User: The target is an ABM domain-containing protein from bacteria.

Target sequence: MEITNSGTILFRNTMRITDGRLDGFRHAIARAVAFAQENGPQLMVEVFVDEERMLAYSFQLYRDSDSIRTHWRLSDPYIREVMEHCTVQHFEVFGHPDADIVAALKTPDGGSFPFSVSPRLAGFNRFEKPGES

Starting binder: MKLTLLKDKDYPDPKPKAATLDDDGKLYAAIDDVSVDLPLYAIDEDGDVYSVYKDDDGEYRAIFVPYSIYKYLKEKYGFEPVEDD

Here is the predicted structure of the unmutated complex.
């Protein structure tokens, strides 16, 4: 087992579901996930909901930065539909995304915060053999 | 492709208001000074939003950003297209 899987990038998107929009959010997410499963480049998409707090957590695993660029363009109509029912509370990136990905996620004030980038310290996955894409 | 620059509500209007993006992702604009401390965004005729950044060679480039990021920027910081005149 190789100890290095340095190319993968993990996103965690925390969304606050707008009051009264839970059913719309569920439907929009289901459609976005189905589209991504059929057409998208992600290695993993998992979305979880805490209905008591009206929060949702989307985890998405990418093999590289090109996969992120592809998902952003391909899925944008579905992202627009999801965003009718929520706002982004926190957008976390784990790994070593390319500089343009980081630039796309920056905010004007630098200290008040929709996103963060945390480099990889260590890890592995068992989804595919090392060196396969 | 023609892009219209977006302004942050807390910053002066950028000069000038428009830029051209080529097929390689390079951004061409008659902007005298776009500092490295800005986040700068732009929008095309179809409503697609791009983040403008400076690469390691000092060239301005733009990358497509998803609506979730644009919605956040618009709601939190008041980003909106600058007027063309």
């Amino acid at each position: 087992m190789e100890i290095t899987n340095s190319g993968t990038i993990l996103f965690r998107n925390t969304m606050r579901i707008t009051d009264g929009r839970l059913d719309g959010f569920r439907h929009a997410i289901a459609r976005a996930v189905a589209f991504a499963q059929e057409n998208g480049p992600q290695l993993m998409v998992e979305v979880f909901v805490d209905e008591e707090r009206m929060l949702a957590y989307s985890f998405q695993l990418y093999r590289d930065s090109d996969s992120i660029r592809t998902h952003w363009r391909l899925s944008d109509p579905y992202i627009r539909e999801v965003m009718e029912h929520c706002t982004v509370q926190h957008f976390e990136v784990f790994g070593h995304p390319d500089a343009d990905i980081v630039a796309a996620l920056k905010t004007p004030d630098g200290g008040s915060f929709p996103f963060s980038v945390s480099p990889r310290l260590a890890g592995f996955n068992r989804f595919e053999k090392p060196g396969e894409s | 492709m023609k892009l219209t620059l977006l302004k942050d509500k807390d910053y002066p209007d950028p000069k000038p208001k428009a830029a051209t993006l080529d097929d390689d992702g390079k951004l061409y604009a008659a902007i005298d000074d776009v500092s490295v401390d800005l986040p700068l965004y732009a929008i095309d005729e179809d409503g697609d939003v791009y983040s403008v950044y400076k690469d390691d060679d000092g060239e301005y480039r733009a990358i497509f950003v998803p609506y979730s990021i644009y919605k956040y920027l618009k709601e939190k910081y008041g980003f909106e297209p600058v007027e063309d005149d």

Reply: All the structures and binding effects discussed here come from computation, not measurement.

User: Does p.Ser51Ala/p.Val65Leu make the binder stick better?

Reply: Yes, predicted binding improves. Binder position 51, on strand 4, gives up a hydrogen bond to the backbone of target Ala103, and binder Ile69 loses target Leu105. Both new side chains still rest on target Ala104 and are more hydrophobic, which may suit its methyl group. This becomes the template, the design to beat.

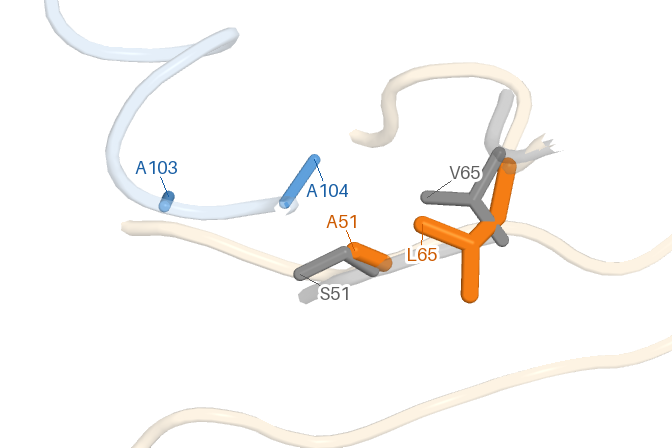
The p.Ser51Ala/p.Val65Leu substitutions beside Ala103 and Ala104, with old side chains gray, new ones orange and target residues blue. In every panel, a dashed line is a polar contact in that particular model; the description keeps to bonds found in a majority of the models.

User: Say whether p.Asp48Ser/p.Ile63Glu/p.Tyr67Phe hurts or helps.

Reply: It hurts predicted binding. Ser48 removes a like charge near target Asp76, but Phe67 loses its backbone hydrogen bond to that residue. On strand 5, Ile63 lies against target Trp72, Asp100 and Ile101. Glu63 instead meets target Arg69 and forms a salt bridge with Arg73, while bringing negative charge near Asp100, probably a poor trade for hydrophobic packing.

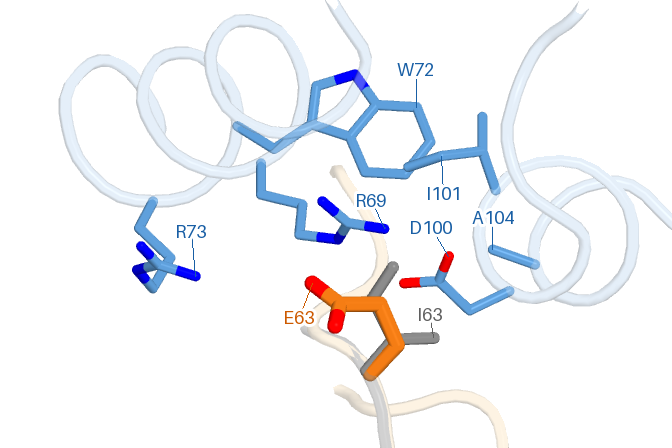
The p.Ile63Glu substitution with target Arg69, Trp72, Arg73, Asp100 and Ile101.

User: Does p.Gly47Trp/p.Tyr50Asp leave binding unchanged?

Reply: No, predicted binding falls sharply, and the binder has no reliable placement. In the template's strand 4, Gly47's backbone hydrogen-bonds to target Arg80 and Tyr50 grazes target Arg73. Tryptophan may not fit the glycine's spot, and Asp50 adds acid near target Asp76.

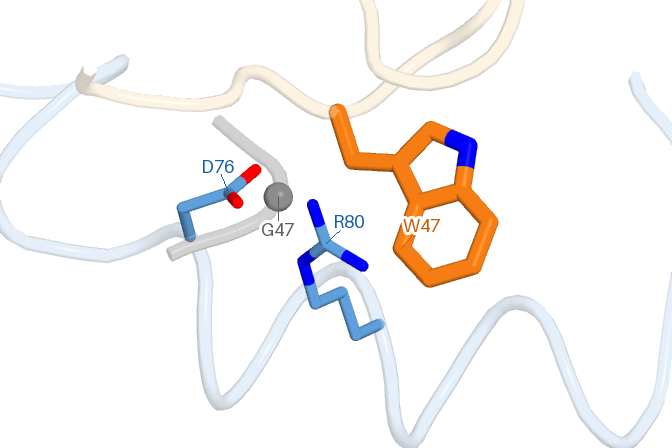
The p.Gly47Trp substitution overlaid on the template's pose, with target Asp76 and Arg80.

User: Is p.Tyr67Gly/p.Ile69Pro an improvement?

Reply: No, modelled binding is far worse, with no dependable pose. In the binder's helix, Tyr67 covers target Arg80 and Met83, and Ile69 meets target Trp72 and Phe115. Glycine and proline remove much of that surface, and both tend to destabilize helices.

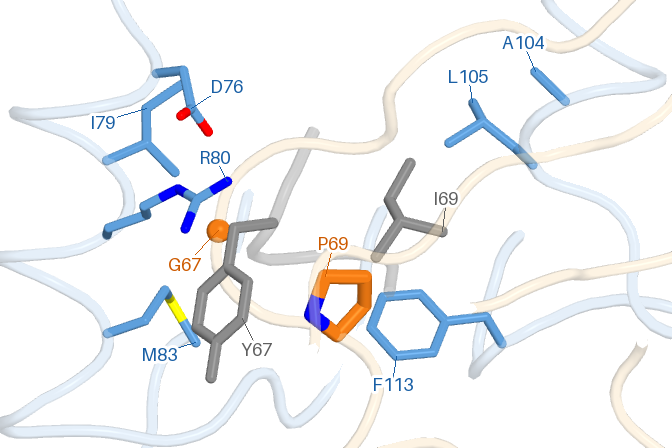
The p.Tyr67Gly/p.Ile69Pro substitutions with target Asp76, Arg80, Met83, Leu105 and Phe113.

User: Does p.Asp48Ser/p.Tyr77Val help or hurt?

Reply: It hurts, by prediction. Binder Tyr77 reaches target Thr107 and Pro108, whereas valine makes no lasting contact. Binder Phe79 also loses Pro108, though Ile69 regains target Leu105. The weaker hold on this loop apparently outweighs any relief from removing Asp48's charge.

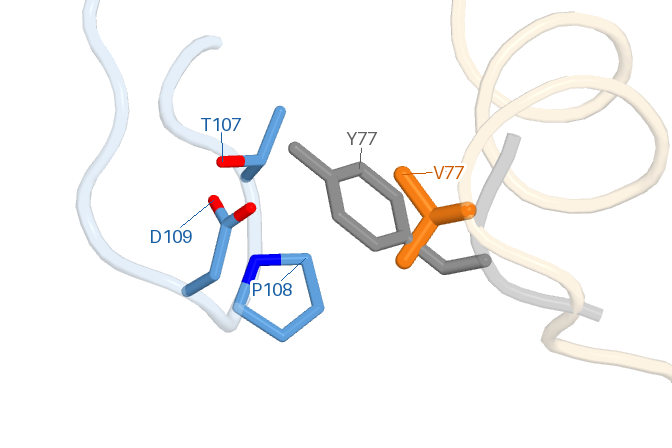
The p.Tyr77Val substitution with target Thr107, Pro108 and Asp109.

User: Is binding the same with p.Asp8Asn/p.Tyr41Pro/p.Tyr67His?

Reply: No, computed binding goes up. His67 keeps the backbone hydrogen bond to target Asp76 and the packing on Arg80 and Met83. Binder positions 8 and 41 shed only glancing contacts. Binder Tyr72 and Tyr77 gain target Phe113 and Asp109 respectively, while target Phe115 drops out. Closer engagement of this loop may explain the gain, though no single substitution can be credited. All three enter the template.

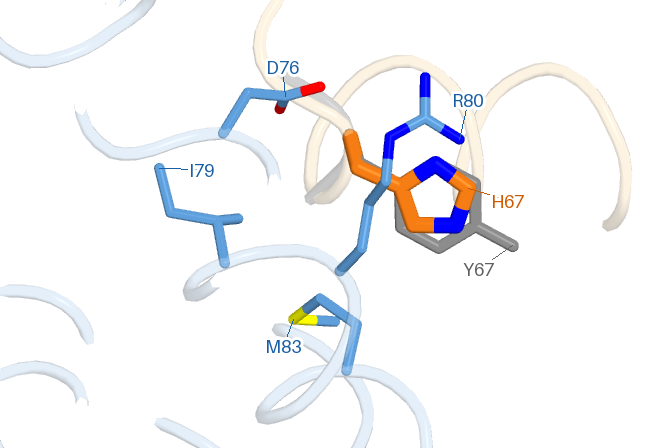
The p.Tyr67His substitution with target Asp76, Ile79, Arg80 and Met83.

User: Does p.Leu40Phe/p.Ile63Lys strengthen binding?

Reply: No, it is predicted to be much weaker, and the docking becomes uncertain. Binder Leu40 sits against target Pro108, and Ile63 against target Asp100 and Ile101. Lysine might pair with Asp100, but it brings charge to a partly hydrophobic site near target Arg69. Phe40 could also crowd its surroundings.

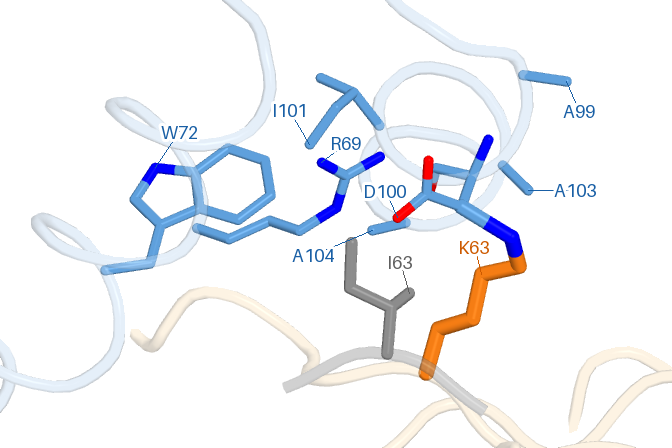
The p.Ile63Lys substitution with target Arg69, Trp72, Asp100, Ile101 and Ala104.

User: Say whether p.Leu65Asn/p.Ser68Asp hurts or helps.

Reply: It hurts badly in the prediction, leaving no convincing complex. Binder Leu65 and Ser68 rest on target Ala104 and Met83. Neither nonpolar side chain can compensate for burying an amide or a carboxylate, a likely source of the loss.

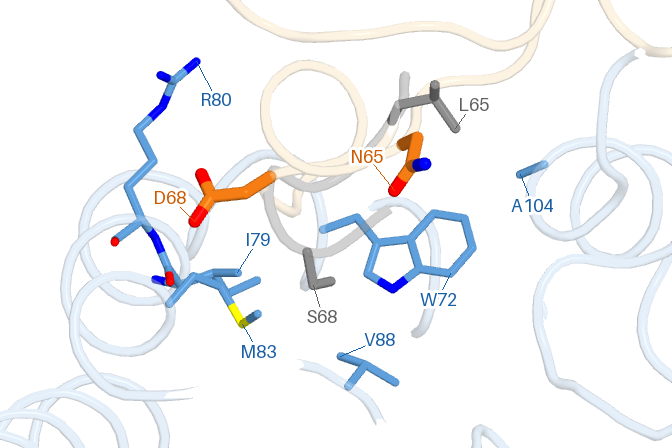
The p.Leu65Asn/p.Ser68Asp substitutions overlaid on the template's pose, with target Trp72, Met83 and Ala104.

User: Does p.Ala51Met/p.Leu65Ile/p.Glu75Gln leave binding unchanged?

Reply: No, predicted binding goes down. Met51 presses on target Ala104 more than alanine does, Ile65 keeps that contact, and Gln75 loses a faint one with target Thr87. Binder Pro66 gains target Ile79, but binder His67 and Tyr77 lose target Met83 and Pro108. Reshaping the packing around Ala104 may displace the binder's helix.

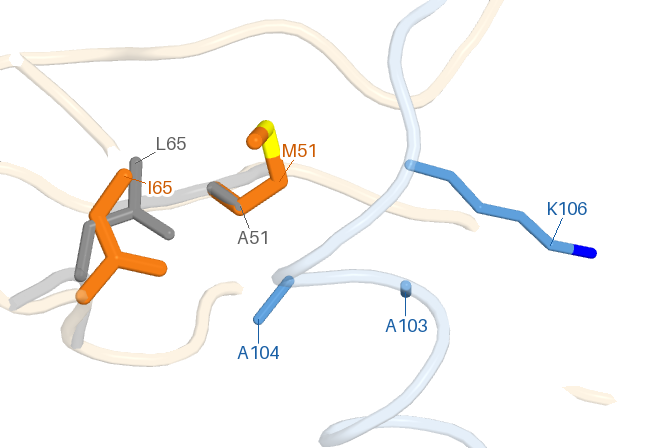
The p.Ala51Met/p.Leu65Ile substitutions with target Ala103, Ala104 and Lys106.

User: Would p.Asp37Trp/p.Tyr77Met make it stick better?

Reply: No, expected binding is far worse, and no trustworthy pose emerges. Binder Tyr77 spans target Thr107 to Asp109 and hydrogen-bonds to Asp109; methionine has neither its ring nor its hydroxyl. Tryptophan also adds considerable bulk where binder Asp37 only brushes target Pro108.

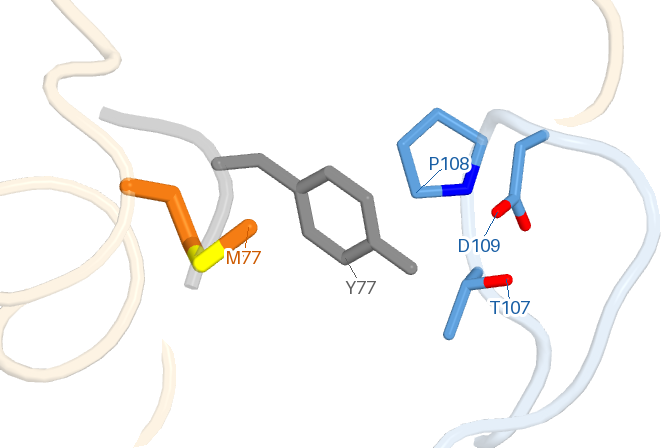
The p.Tyr77Met substitution overlaid on the template's pose, with target Thr107, Pro108 and Asp109.

User: Does p.Ile63Leu/p.Lys71His hurt or help?

Reply: It hurts modelled binding. Leu63 adds target Arg69 and Trp72 to its contacts, and binder Asp48 gains a salt bridge with target Arg80. But His71 loses lysine's hydrogen bonds to the backbone of target Met83 and Cys86, at a helix end where positive charge is generally favorable. Binder Tyr50 and Tyr77 lose hydrogen bonds too, and together these losses probably outweigh the gains.

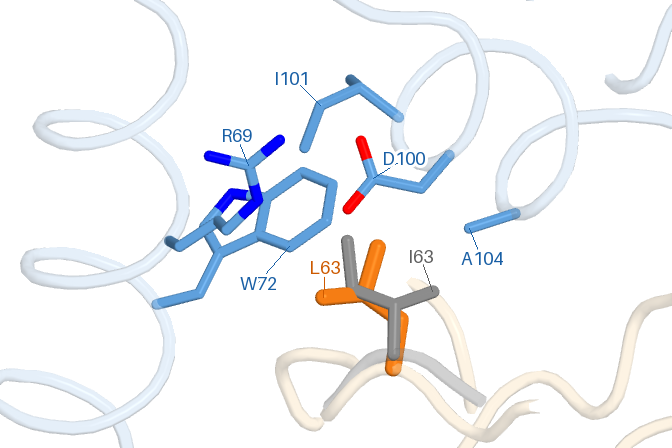
The p.Ile63Leu substitution with target Arg69, Trp72, Asp100 and Ile101.

User: Is binding unaffected by p.Asp37Gln/p.Tyr53Phe/p.Leu65Glu?

Reply: No, predicted binding drops steeply and the pose is unresolved. Binder Asp37 makes little contact, and Phe53 retains the ring that lies on target Asp100 and Ala103. Glu65 is the likeliest cause, since it puts a charge where leucine covers target Ala104.

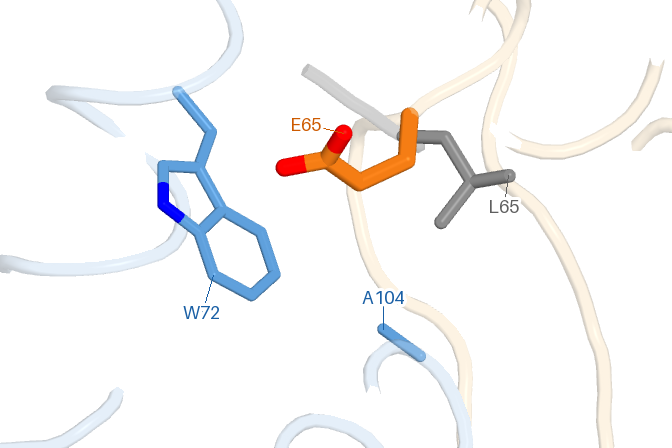
The p.Leu65Glu substitution overlaid on the template's pose, with target Trp72 and Ala104.

User: Does p.Ala51Tyr/p.Leu65Ala/p.Phe79Leu improve binding?

Reply: No, computed binding is much worse, without a credible pose. Beside target Ala104, tyrosine may crowd binder position 51 while alanine leaves a gap at 65. Leu79 also removes the binder ring that rests on target Pro108.

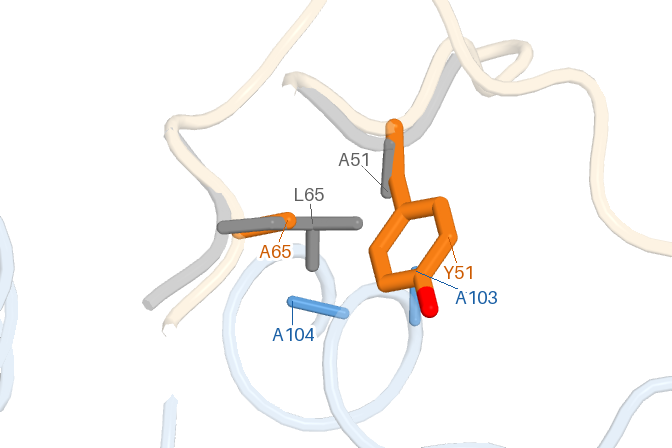
The p.Ala51Tyr/p.Leu65Ala substitutions with target Ala103 and Ala104.

User: Say whether p.Thr4Ile/p.Leu65Ile/p.Tyr72Gln helps or hurts.

Reply: It is predicted to hurt. Binder position 4 stays off the interface, and Ile65 still meets target Ala104. Gln72 keeps target Phe113 but loses Thr107. Binder His67 and Lys71 lose packing on target Met83, and Ile69 on target Trp72, suggesting that the helix sits less snugly.

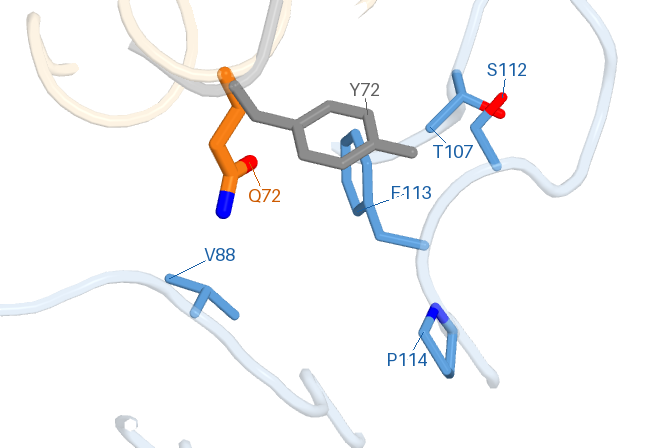
The p.Tyr72Gln substitution with target Val88, Thr107, Phe113 and Pro114.

User: Does p.Leu27Ile/p.Leu38Ser leave binding unchanged?

Reply: No, predicted binding rises greatly. The substituted loop residues hardly explain it: Ile27 makes no lasting contact, and Ser38 just skims target Pro108. Elsewhere, binder Asp37 gains a salt bridge with target Lys106, Tyr11 meets target Gly110, and Tyr77 moves from target Thr107 and Pro108 to Gly111. The effect may be indirect, letting the target's loop settle differently. Both substitutions join the template.

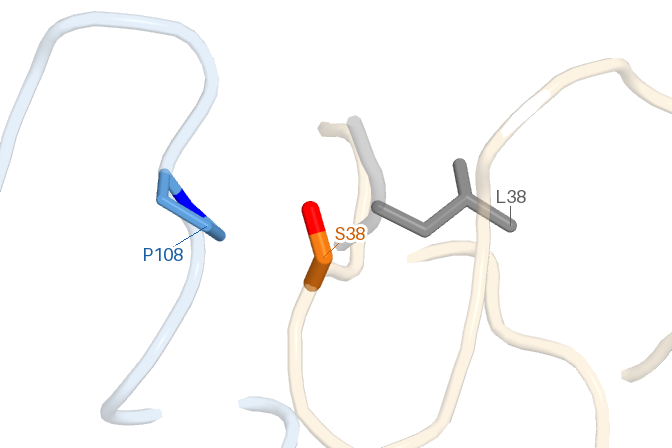
The p.Leu38Ser substitution beside target Pro108.

User: Does p.Ile63Val/p.Pro66Arg/p.Lys71Arg make the binder stick better?

Reply: No, modelled binding is far worse, with no well-defined complex. Val63 offers less surface to target Asp100 and Ile101. Arg66 replaces a rigid proline lying on target Trp72, and Arg71 may not reproduce lysine's hydrogen bonds to the target backbone. Any of these could contribute.

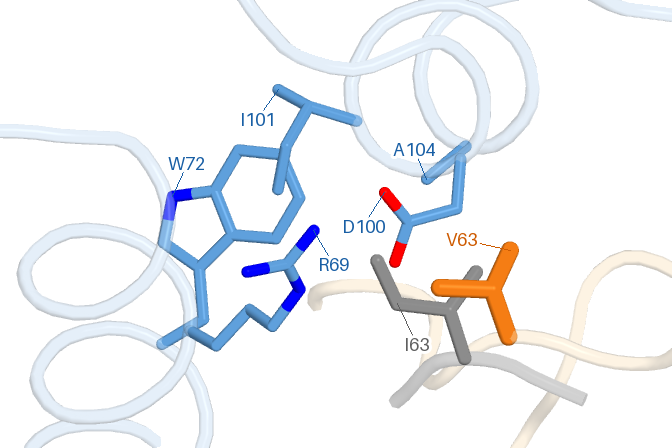
The p.Ile63Val substitution with target Arg69, Trp72, Asp100 and Ile101.

User: Does p.Lys7Asp/p.Tyr11His hurt or help?

Reply: It hurts predicted binding severely. Binder position 7 has no persistent contact either way, but His11 loses tyrosine's packing on target Gly110. Binder Tyr77 also loses target Gly111, and Gly47 its hydrogen bond to target Arg80. Tyr11 may help secure the loop, and Asp7 could repel target Asp109.

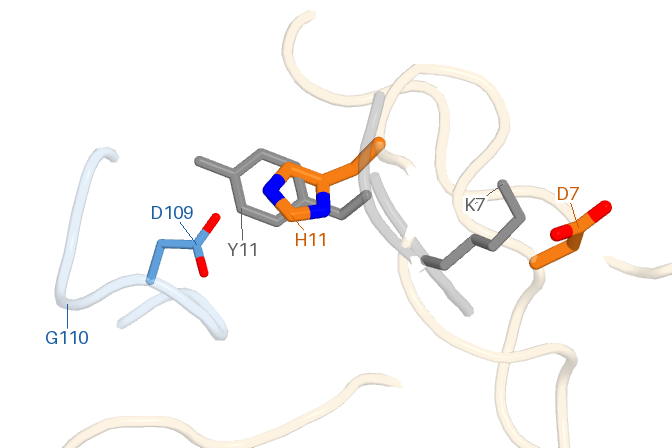
The p.Lys7Asp/p.Tyr11His substitutions with target Asp109 and Gly110.

User: Which design comes out best?

Reply: The template from round 15, carrying p.Asp8Asn/p.Leu27Ile/p.Leu38Ser/p.Tyr41Pro/p.Ser51Ala/p.Val65Leu/p.Tyr67His. It is predicted to bind far better than the starting binder, with a confidently modelled interface.

Final sequence: MKLTLLKNKDYPDPKPKAATLDDDGKIYAAIDDVSVDSPLPAIDEDGDVYAVYKDDDGEYRAIFLPHSIYKYLKEKYGFEPVEDD

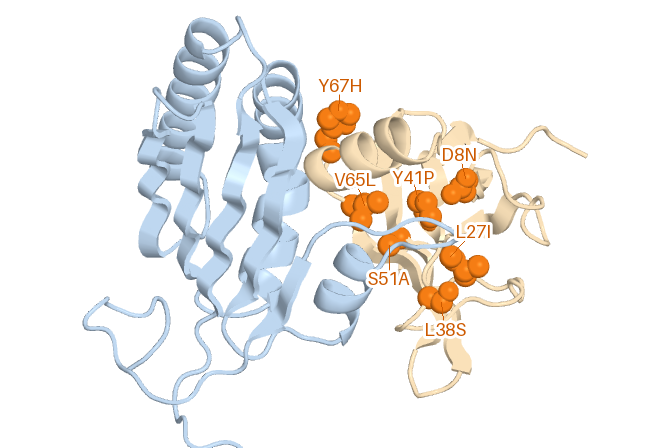
The final complex, with the target pale blue, the binder pale orange and side chains that differ from the start as orange spheres.

User: What does this target want from a binder?

Reply: Every round combines substitutions, so individual preferences are inferred. Against the target helix containing Asp100 and Ala104, the predictions favor close hydrophobic packing: small Ala51, aromatic Tyr53, Ile63 and Leu65.

Along the target surface from Trp72 to Cys86, they favor binder Phe64 and Pro66 on Trp72, Gly47 hydrogen-bonding to Arg80, a ring such as His67 and small Ser68 on Met83, and Lys71 reaching the backbone of Met83 and Cys86.

For the target's loop from Thr107 to Pro114, they favor aromatic binder residues, namely Tyr11, Tyr72, Tyr77 and Phe79. Nearby, binder Asp37 pairs with target Lys106, with small Ser38 next to it.

The predictions argue against charge at binder positions 63, 65 and 68, polar groups at 65, bulk at 47 and 51, helix breakers at 67 and 69, and loss of the tyrosines that hold the target's loop.